# Designing a minibinder against bacterial acyl carrier protein

The surface covered on the target, bacterial acyl carrier protein, was a small hydrophobic patch on a helix, bordered by aspartates and a loop serine, with a glutamate and an arginine to one side. The binder was a 69-residue miniprotein that met it with two helices.

Target sequence: MTRDEIFARIADLLVEMFELNRDDITLQSHLVNDLDLDSIDAIDMVVKLQEITGKRVPEDQLRKVRTIADVVDLVQAQLAQA

Starting binder: SMKIARLLADIATAYIGFKIAVNIAEEQAEREGMSKKKLKRKLQQIREIYKPIIDKLAQKLEEQYAAEQ

Computed backbone of the complex, before any changes:
């Protein structure tokens, strides 16, 4: 999948999960500061991403995620492991 | 480290407890025909219970990572 396709799917997922405004989601959007996601929301997102990709995300990588671009990069890396 | 692994397990346990509480509330709402507004309020109450627990554990985790640098 291309980076743009991954972004579109992640954005749609976040709208569905958290009732976000699709227009507020950009690659530069900060999960906490811009989208107001909290600690439970972050765990929900990670669990859902692991269900979709079928792969566990190491905690070391999760600590570094701040923006939508970081989530896209994480998903892209997980899909490449296949 | 064992301390980091313990903290991660504690966070996972708290999150699982939260998801179980949410699942029970949603099942009850369906069984009883609970309004969407009443369910949303109940889910928010469950979130208010679990968020401080998870936040405190996450803060301890960050402190432990710093200590083990």

Each variant was made by mutating the best design so far and was compared with it. All structures and binding effects were computed, and none was measured experimentally.

## 1. Ala21 to Gln and Arg47 to Lys

After Ala21 to Gln and Arg47 to Lys, predicted binding improved. Position 21, in helix 1, had no steady target contact before or after. In helix 2, Lys47 kept arginine's salt bridges to target Asp38 and Asp41 and its packing against Ile40, and also lay against Asp38. Neither mutation could be credited alone, and both were carried forward.

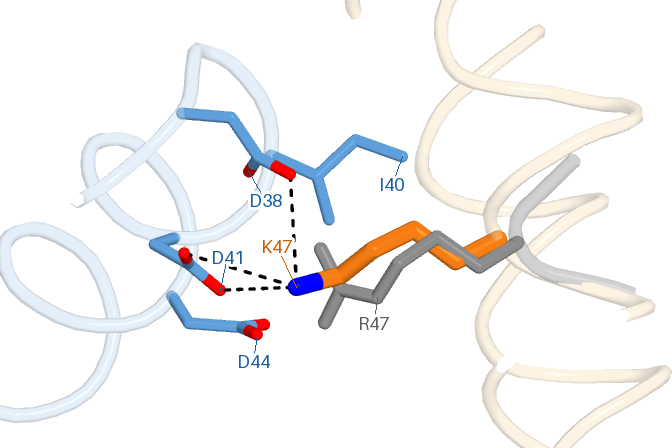
Arg47 to Lys, with the old side chain gray, the new one orange, and target Asp38, Ile40, Asp41 and Asp44 blue. The close-ups each come from a single predicted structure, whose polar contacts are dashed; only those that persist from model to model count as bonds in the text.

## 2. Phe18 to Tyr

With Phe18 to Tyr in place, the binder was predicted to bind better. Both rings reached from helix 1 to target Ile40. Tyrosine preserved that hydrophobic contact while adding a hydroxyl, but no new interaction explained the gain. The mutation was kept.

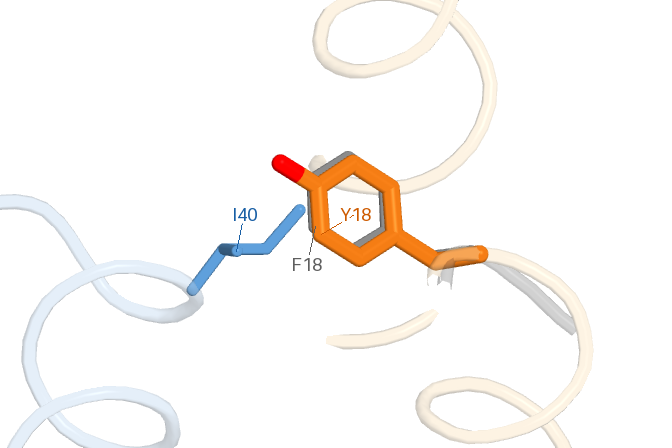
Phe18 to Tyr beside target Ile40.

## 3. Tyr65 to Arg

In silico, the Tyr65 to Arg variant's affinity declined. Near the end of helix 2, tyrosine had hydrogen-bonded to target Glu59 and rested against Glu59 and Arg63. Arginine formed a salt bridge with Glu59 but brought positive charge close to Arg63, which may have offset the benefit. Tyr65 stayed.

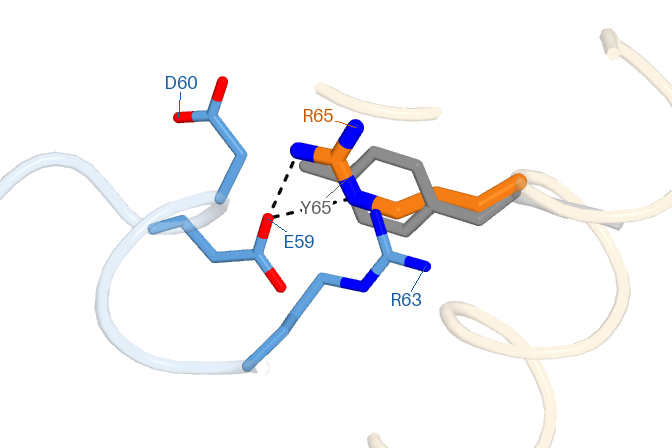
Tyr65 to Arg with target Glu59, Asp60 and Arg63.

## 4. Ala5 to Glu and Lys47 to His

The variant with Ala5 to Glu and Lys47 to His was predicted to bind far less tightly and could not be placed reliably. Ala5, in helix 1, had made no lasting target contact. Histidine, shorter and mostly neutral, probably could not replace Lys47's salt bridges to target Asp38 and Asp41, although Glu5 may also have mattered. Both were discarded.

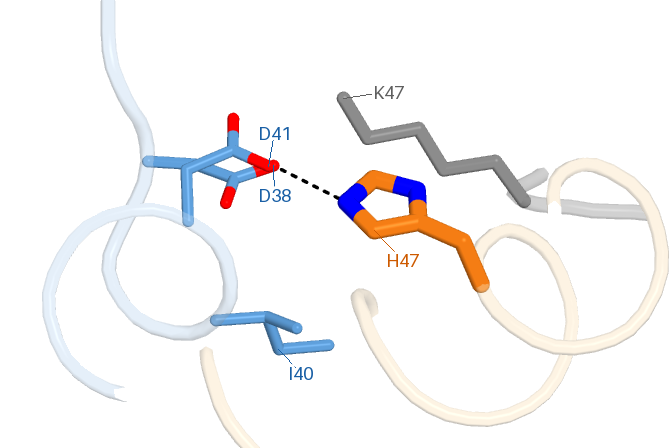
Lys47 to His with target Asp38, Ile40 and Asp41.

## 5. Lys40 to Glu and Ile54 to Met

With Lys40 to Glu and Ile54 to Met, both in helix 2, the modelled complex seemed much more loosely bound, and its geometry was uncertain. Binder Lys40 had formed a salt bridge with target Glu19, which glutamate would tend to repel. Binder Ile54 had touched target Ile40 and Ile43, where flexible methionine might fit differently. Neither was kept.

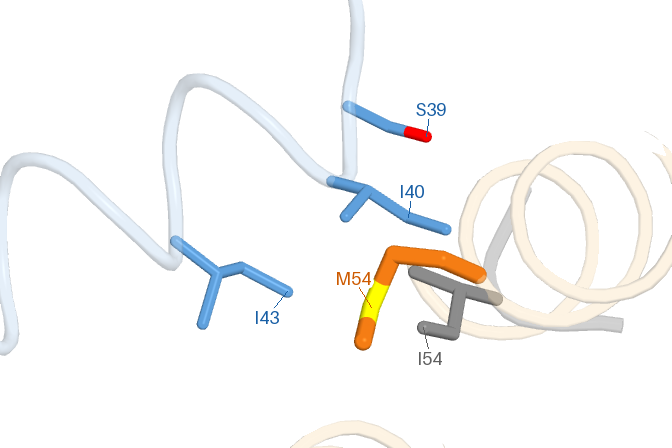
Ile54 to Met, overlaid on the earlier design's pose, with target Ser39, Ile40 and Ile43.

## 6. Lys40 to Leu and Asp55 to Pro

As a result of Lys40 to Leu and Asp55 to Pro, much predicted affinity was lost, and no dependable pose emerged. Leucine could not form the salt bridge to target Glu19. Proline could not supply Asp55's hydrogen bond to target Ser39 and might also have distorted helix 2. The pair was rejected.

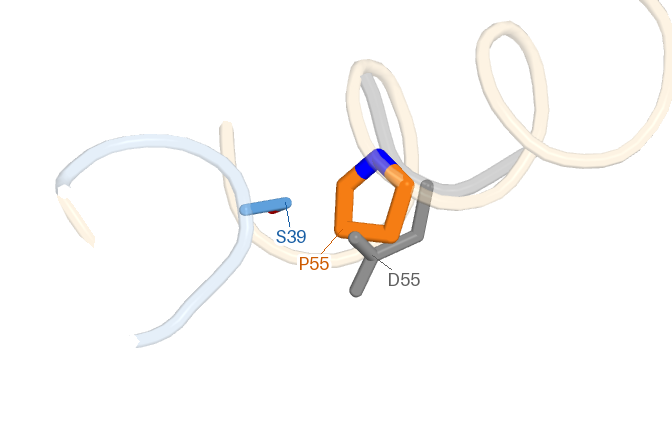
Asp55 to Pro, overlaid on the earlier design's pose, with target Ser39.

## 7. Tyr15 to Leu and Lys51 to Arg

After Tyr15 to Leu and Lys51 to Arg, predicted binding deteriorated sharply. From helix 1, Tyr15 had covered target Ile43, Asp44 and Val47 and hydrogen-bonded to Asp44, whereas leucine merely lay against Asp44. Position 51, in helix 2, switched from target Asp38 to Ile40.

The binder shifted, gaining contacts that included a salt bridge to target Arg56 but losing those to Asp41 and Arg63. Removal of the broad ring was a plausible cause, though it was not tested alone. Both mutations were dropped.

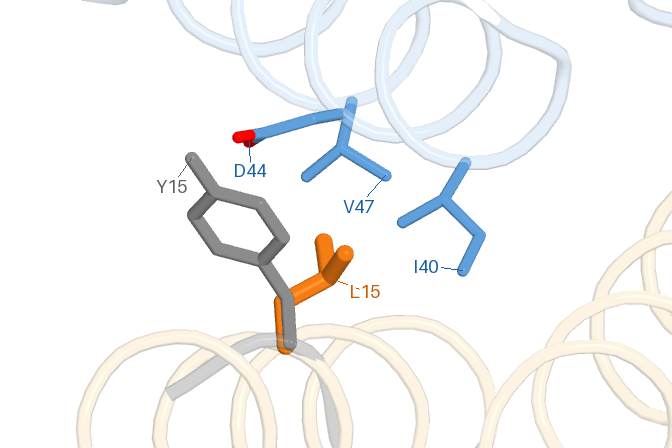
Tyr15 to Leu, with the old binder overlaid on the new pose, beside target Ile40, Asp44 and Val47.

## 8. Tyr50 to Pro

With Tyr50 to Pro in place, the binder was expected to bind far worse. Tyrosine had only grazed target Ile40, yet with proline that contact vanished and the pose shifted. Proline lacks the backbone NH used in helical hydrogen bonding, so it may have disturbed helix 2. Tyr50 stayed.

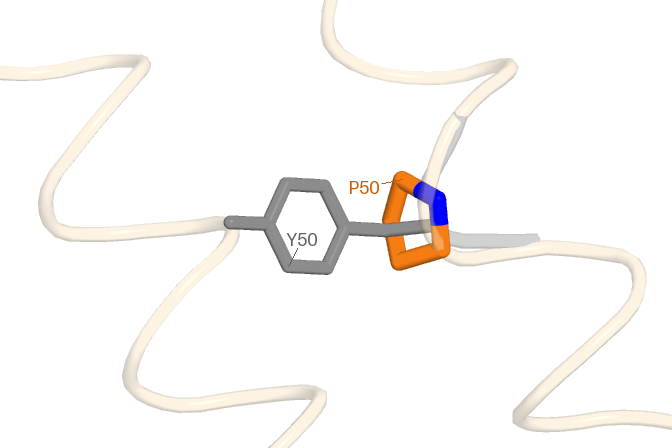
Tyr50 to Pro, with the old binder overlaid on the new pose.

## 9. Tyr18 to His and Lys51 to Leu

For the variant with Tyr18 to His and Lys51 to Leu, computed affinity declined steeply. Tyr18 had rested on target Ile40, and Lys51 on target Asp38. Smaller, more polar histidine may have covered Ile40 poorly, but without a reliable structure the new contacts were unknown. The variant was set aside.

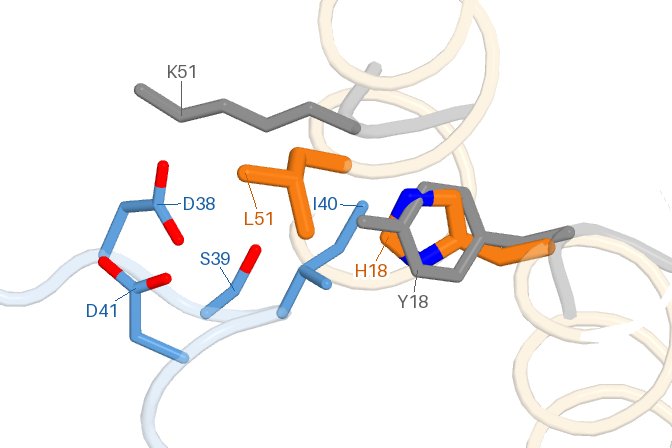
Tyr18 to His and Lys51 to Leu, overlaid on the earlier design's pose, with target Asp38, Ser39, Ile40 and Asp41.

## 10. Leu8 to Val and Tyr50 to Leu

The variant with Leu8 to Val and Tyr50 to Leu was predicted to bind much less tightly. Position 8, in helix 1, still met target Glu59, position 50 still brushed target Ile40, and Tyr65 gained contact with target Asp60. Both mutated side chains were smaller, but the contacts did not explain so large a loss. Neither was retained.

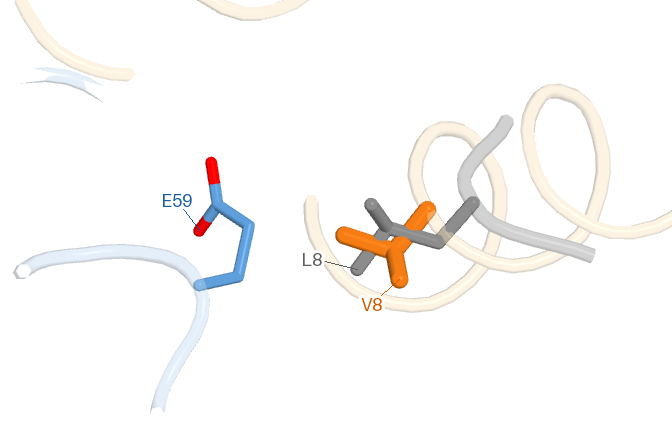
Leu8 to Val beside target Glu59.

## 11. Tyr65 to Met

With Tyr65 to Met, the modelled complex seemed far more loosely bound. Methionine still touched target Arg63 but lost both the hydrogen bond and the packing with Glu59. Binder Lys47 and Ile54 also lost contact with target Ile40 and Ile43, respectively. The ring and hydroxyl apparently offered more than a flexible hydrophobic chain, and Tyr65 remained.

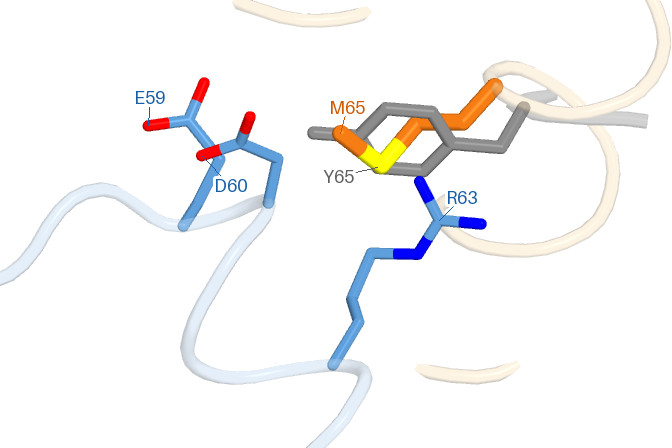
Tyr65 to Met with target Glu59, Asp60 and Arg63.

## 12. Lys19 to Met and Glu62 to Leu

Lys19 to Met and Glu62 to Leu together cost much predicted affinity and left the binder's placement uncertain. Lys19, in helix 1, had lightly touched target Asp44. Glu62, in helix 2, had formed a salt bridge with target Arg63, despite lying near acidic Glu59. Removing two complementary charges probably outweighed any relief of repulsion. Both mutations were discarded.

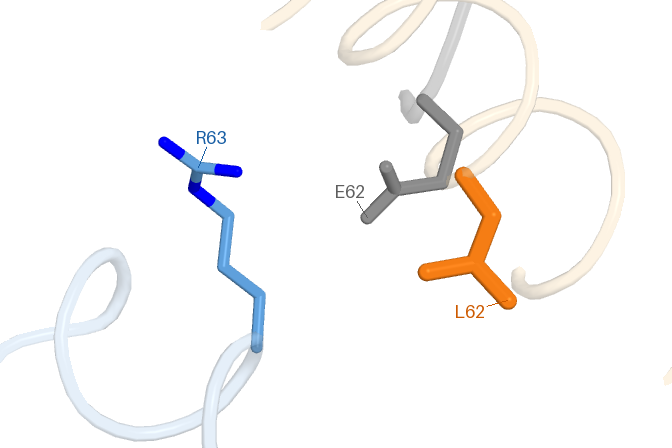
Glu62 to Leu beside target Arg63.

## 13. Tyr50 to Arg

After Tyr50 to Arg, predicted binding deteriorated. The faint contact with target Ile40 disappeared, and although binder Lys51 now reached that residue, Ile54 lost target Ile43. Tyrosine may have helped organize neighbouring side chains, and it was retained.

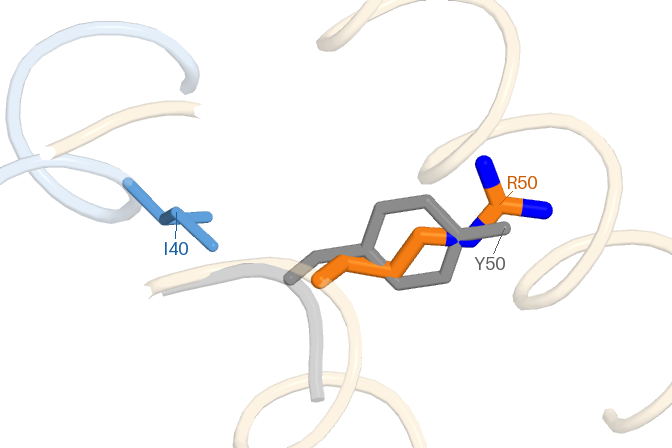
Tyr50 to Arg beside target Ile40.

## 14. Glu26 to Lys and Lys51 to Leu

With Glu26 to Lys and Lys51 to Leu in place, the binder was predicted to bind far better. Where Lys51 had met only target Asp38, leucine lay across Asp38, Ser39 and Ile40, although binder Ile54 lost target Ile43. Position 26, in helix 1, made no steady contact either way, but its new positive charge might have suited the acidic target.

Both mutations were carried forward, their separate contributions unknown. Leu51 had also appeared in variant 9, which suggested that its partner there, His18, had been the liability.

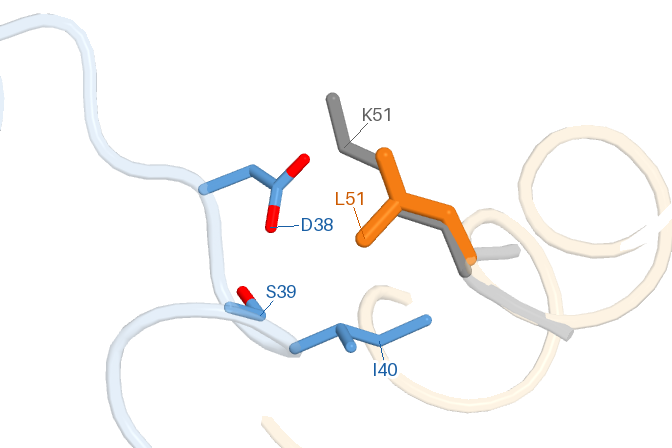
Lys51 to Leu with target Asp38, Ser39 and Ile40.

## 15. Leu51 to Met and Asp55 to Glu

In silico, the affinity of the variant with Leu51 to Met and Asp55 to Glu fell sharply, and no trustworthy pose was found. Both mutations preserved chemical character but lengthened the side chain. That might have spoiled the fit against target Asp38, Ser39 and Ile40, the hydrogen bond to Ser39, or both. Neither was kept.

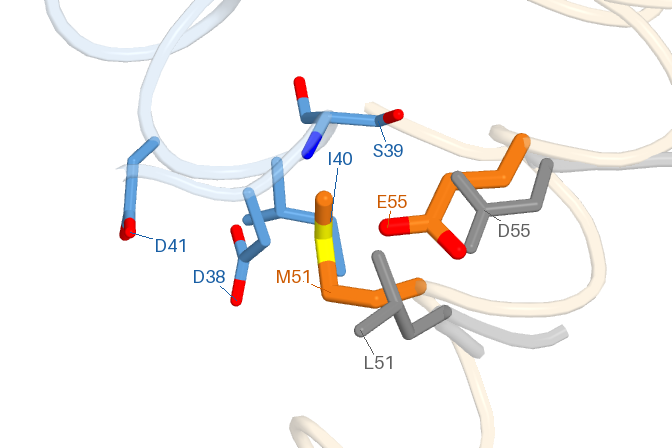
Leu51 to Met and Asp55 to Glu, overlaid on the earlier design's pose, with target Asp38, Ser39, Ile40 and Asp41.

## 16. Lys47 to Ser and Leu51 to Ile

The variant with Lys47 to Ser and Leu51 to Ile was predicted to bind far less tightly, with its position unresolved. Short, neutral serine could not form salt bridges to target Asp38 and Asp41. Isoleucine branches nearer the backbone than leucine and may have fitted the target's loop less well. The pair was rejected.

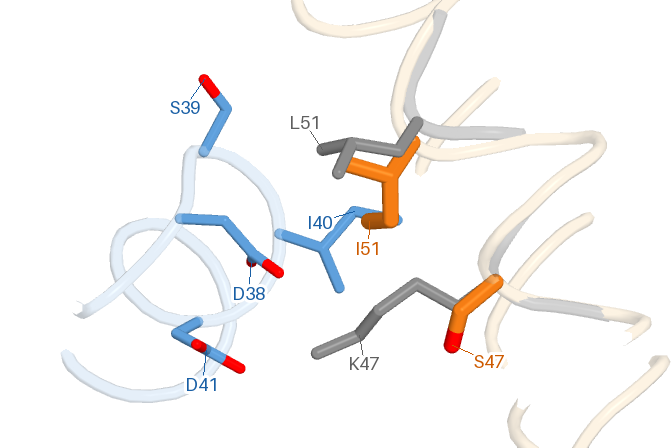
Lys47 to Ser and Leu51 to Ile, overlaid on the earlier design's pose, with target Asp38, Ser39, Ile40 and Asp41.

## 17. Tyr65 to Glu

With Tyr65 to Glu, the modelled complex seemed more loosely bound. Glutamate gained a salt bridge to target Arg63, but binder Glu62 lost its own, and the hydrogen bond to target Glu59 gave way to neighbouring negative charges. Together with variant 3, this suggested that either charge here would repel one target neighbour. Tyr65 stayed.

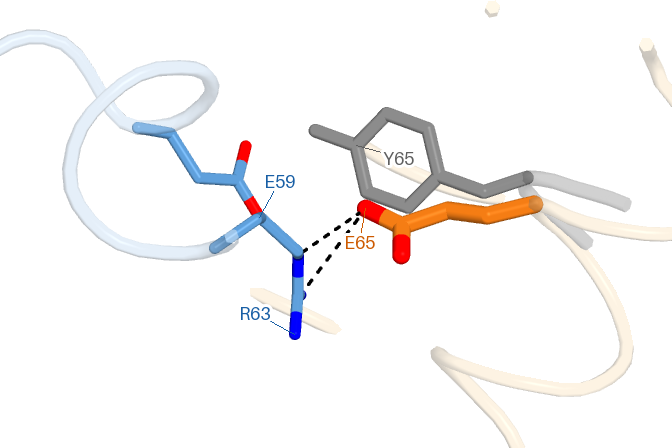
Tyr65 to Glu with target Glu59 and Arg63.

## 18. Leu61 to Gln and Glu62 to Lys

As a result of Leu61 to Gln and Glu62 to Lys, predicted affinity dropped greatly, and the complex could not be modelled reliably. Leu61, in helix 2, had only skimmed target Glu59. Reversing Glu62's charge would turn attraction to target Arg63 into repulsion, a likely cause, though not an isolated one. Both mutations were dropped.

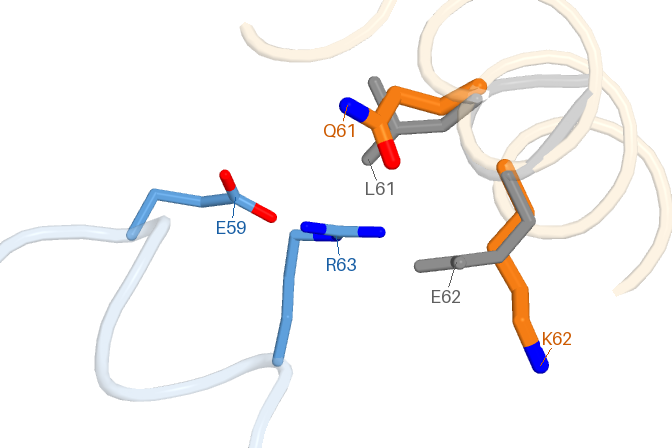
Leu61 to Gln and Glu62 to Lys with target Glu59 and Arg63.

## What this target wants from a binder

The best design overall was variant 14, predicted to bind far better than the start through a confidently modelled interface. It carried Phe18 to Tyr, Ala21 to Gln, Glu26 to Lys, Arg47 to Lys and Lys51 to Leu.

Final binder: SMKIARLLADIATAYIGYKIQVNIAKEQAEREGMSKKKLKRKLQQIKEIYLPIIDKLAQKLEEQYAAEQ

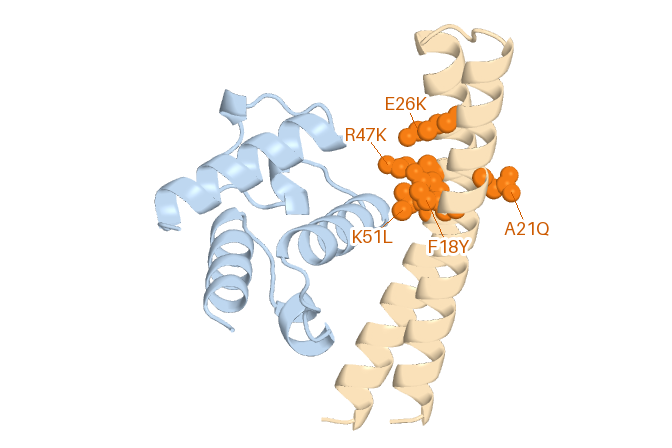
The final complex, with the target pale blue, the binder pale orange, and side chains that differ from the start as orange spheres.

The predictions favored aromatic and aliphatic side chains over the hydrophobic patch. Binder Tyr18, Leu51 and Ile54 gathered around target Ile40, while Tyr15 covered target Ile43 and Val47 and hydrogen-bonded to Asp44.

Around that patch, they favored matched polar partners: Lys47 for target Asp38 and Asp41, Lys19 for target Asp44, Asp55 for target Ser39, and Glu62 for target Arg63. Neutral Tyr65 suited the target's oppositely charged Glu59 and Arg63, with binder Leu8 also resting against Glu59.

They disfavored a charge or methionine at position 65, proline within helix 2, and replacement of Tyr50 despite its slight contact. Variants that removed the charge of binder Lys40, Lys47 or Glu62, or the tyrosine at 15 or 18, also fared much worse, although each carried a second mutation that may have shared the blame.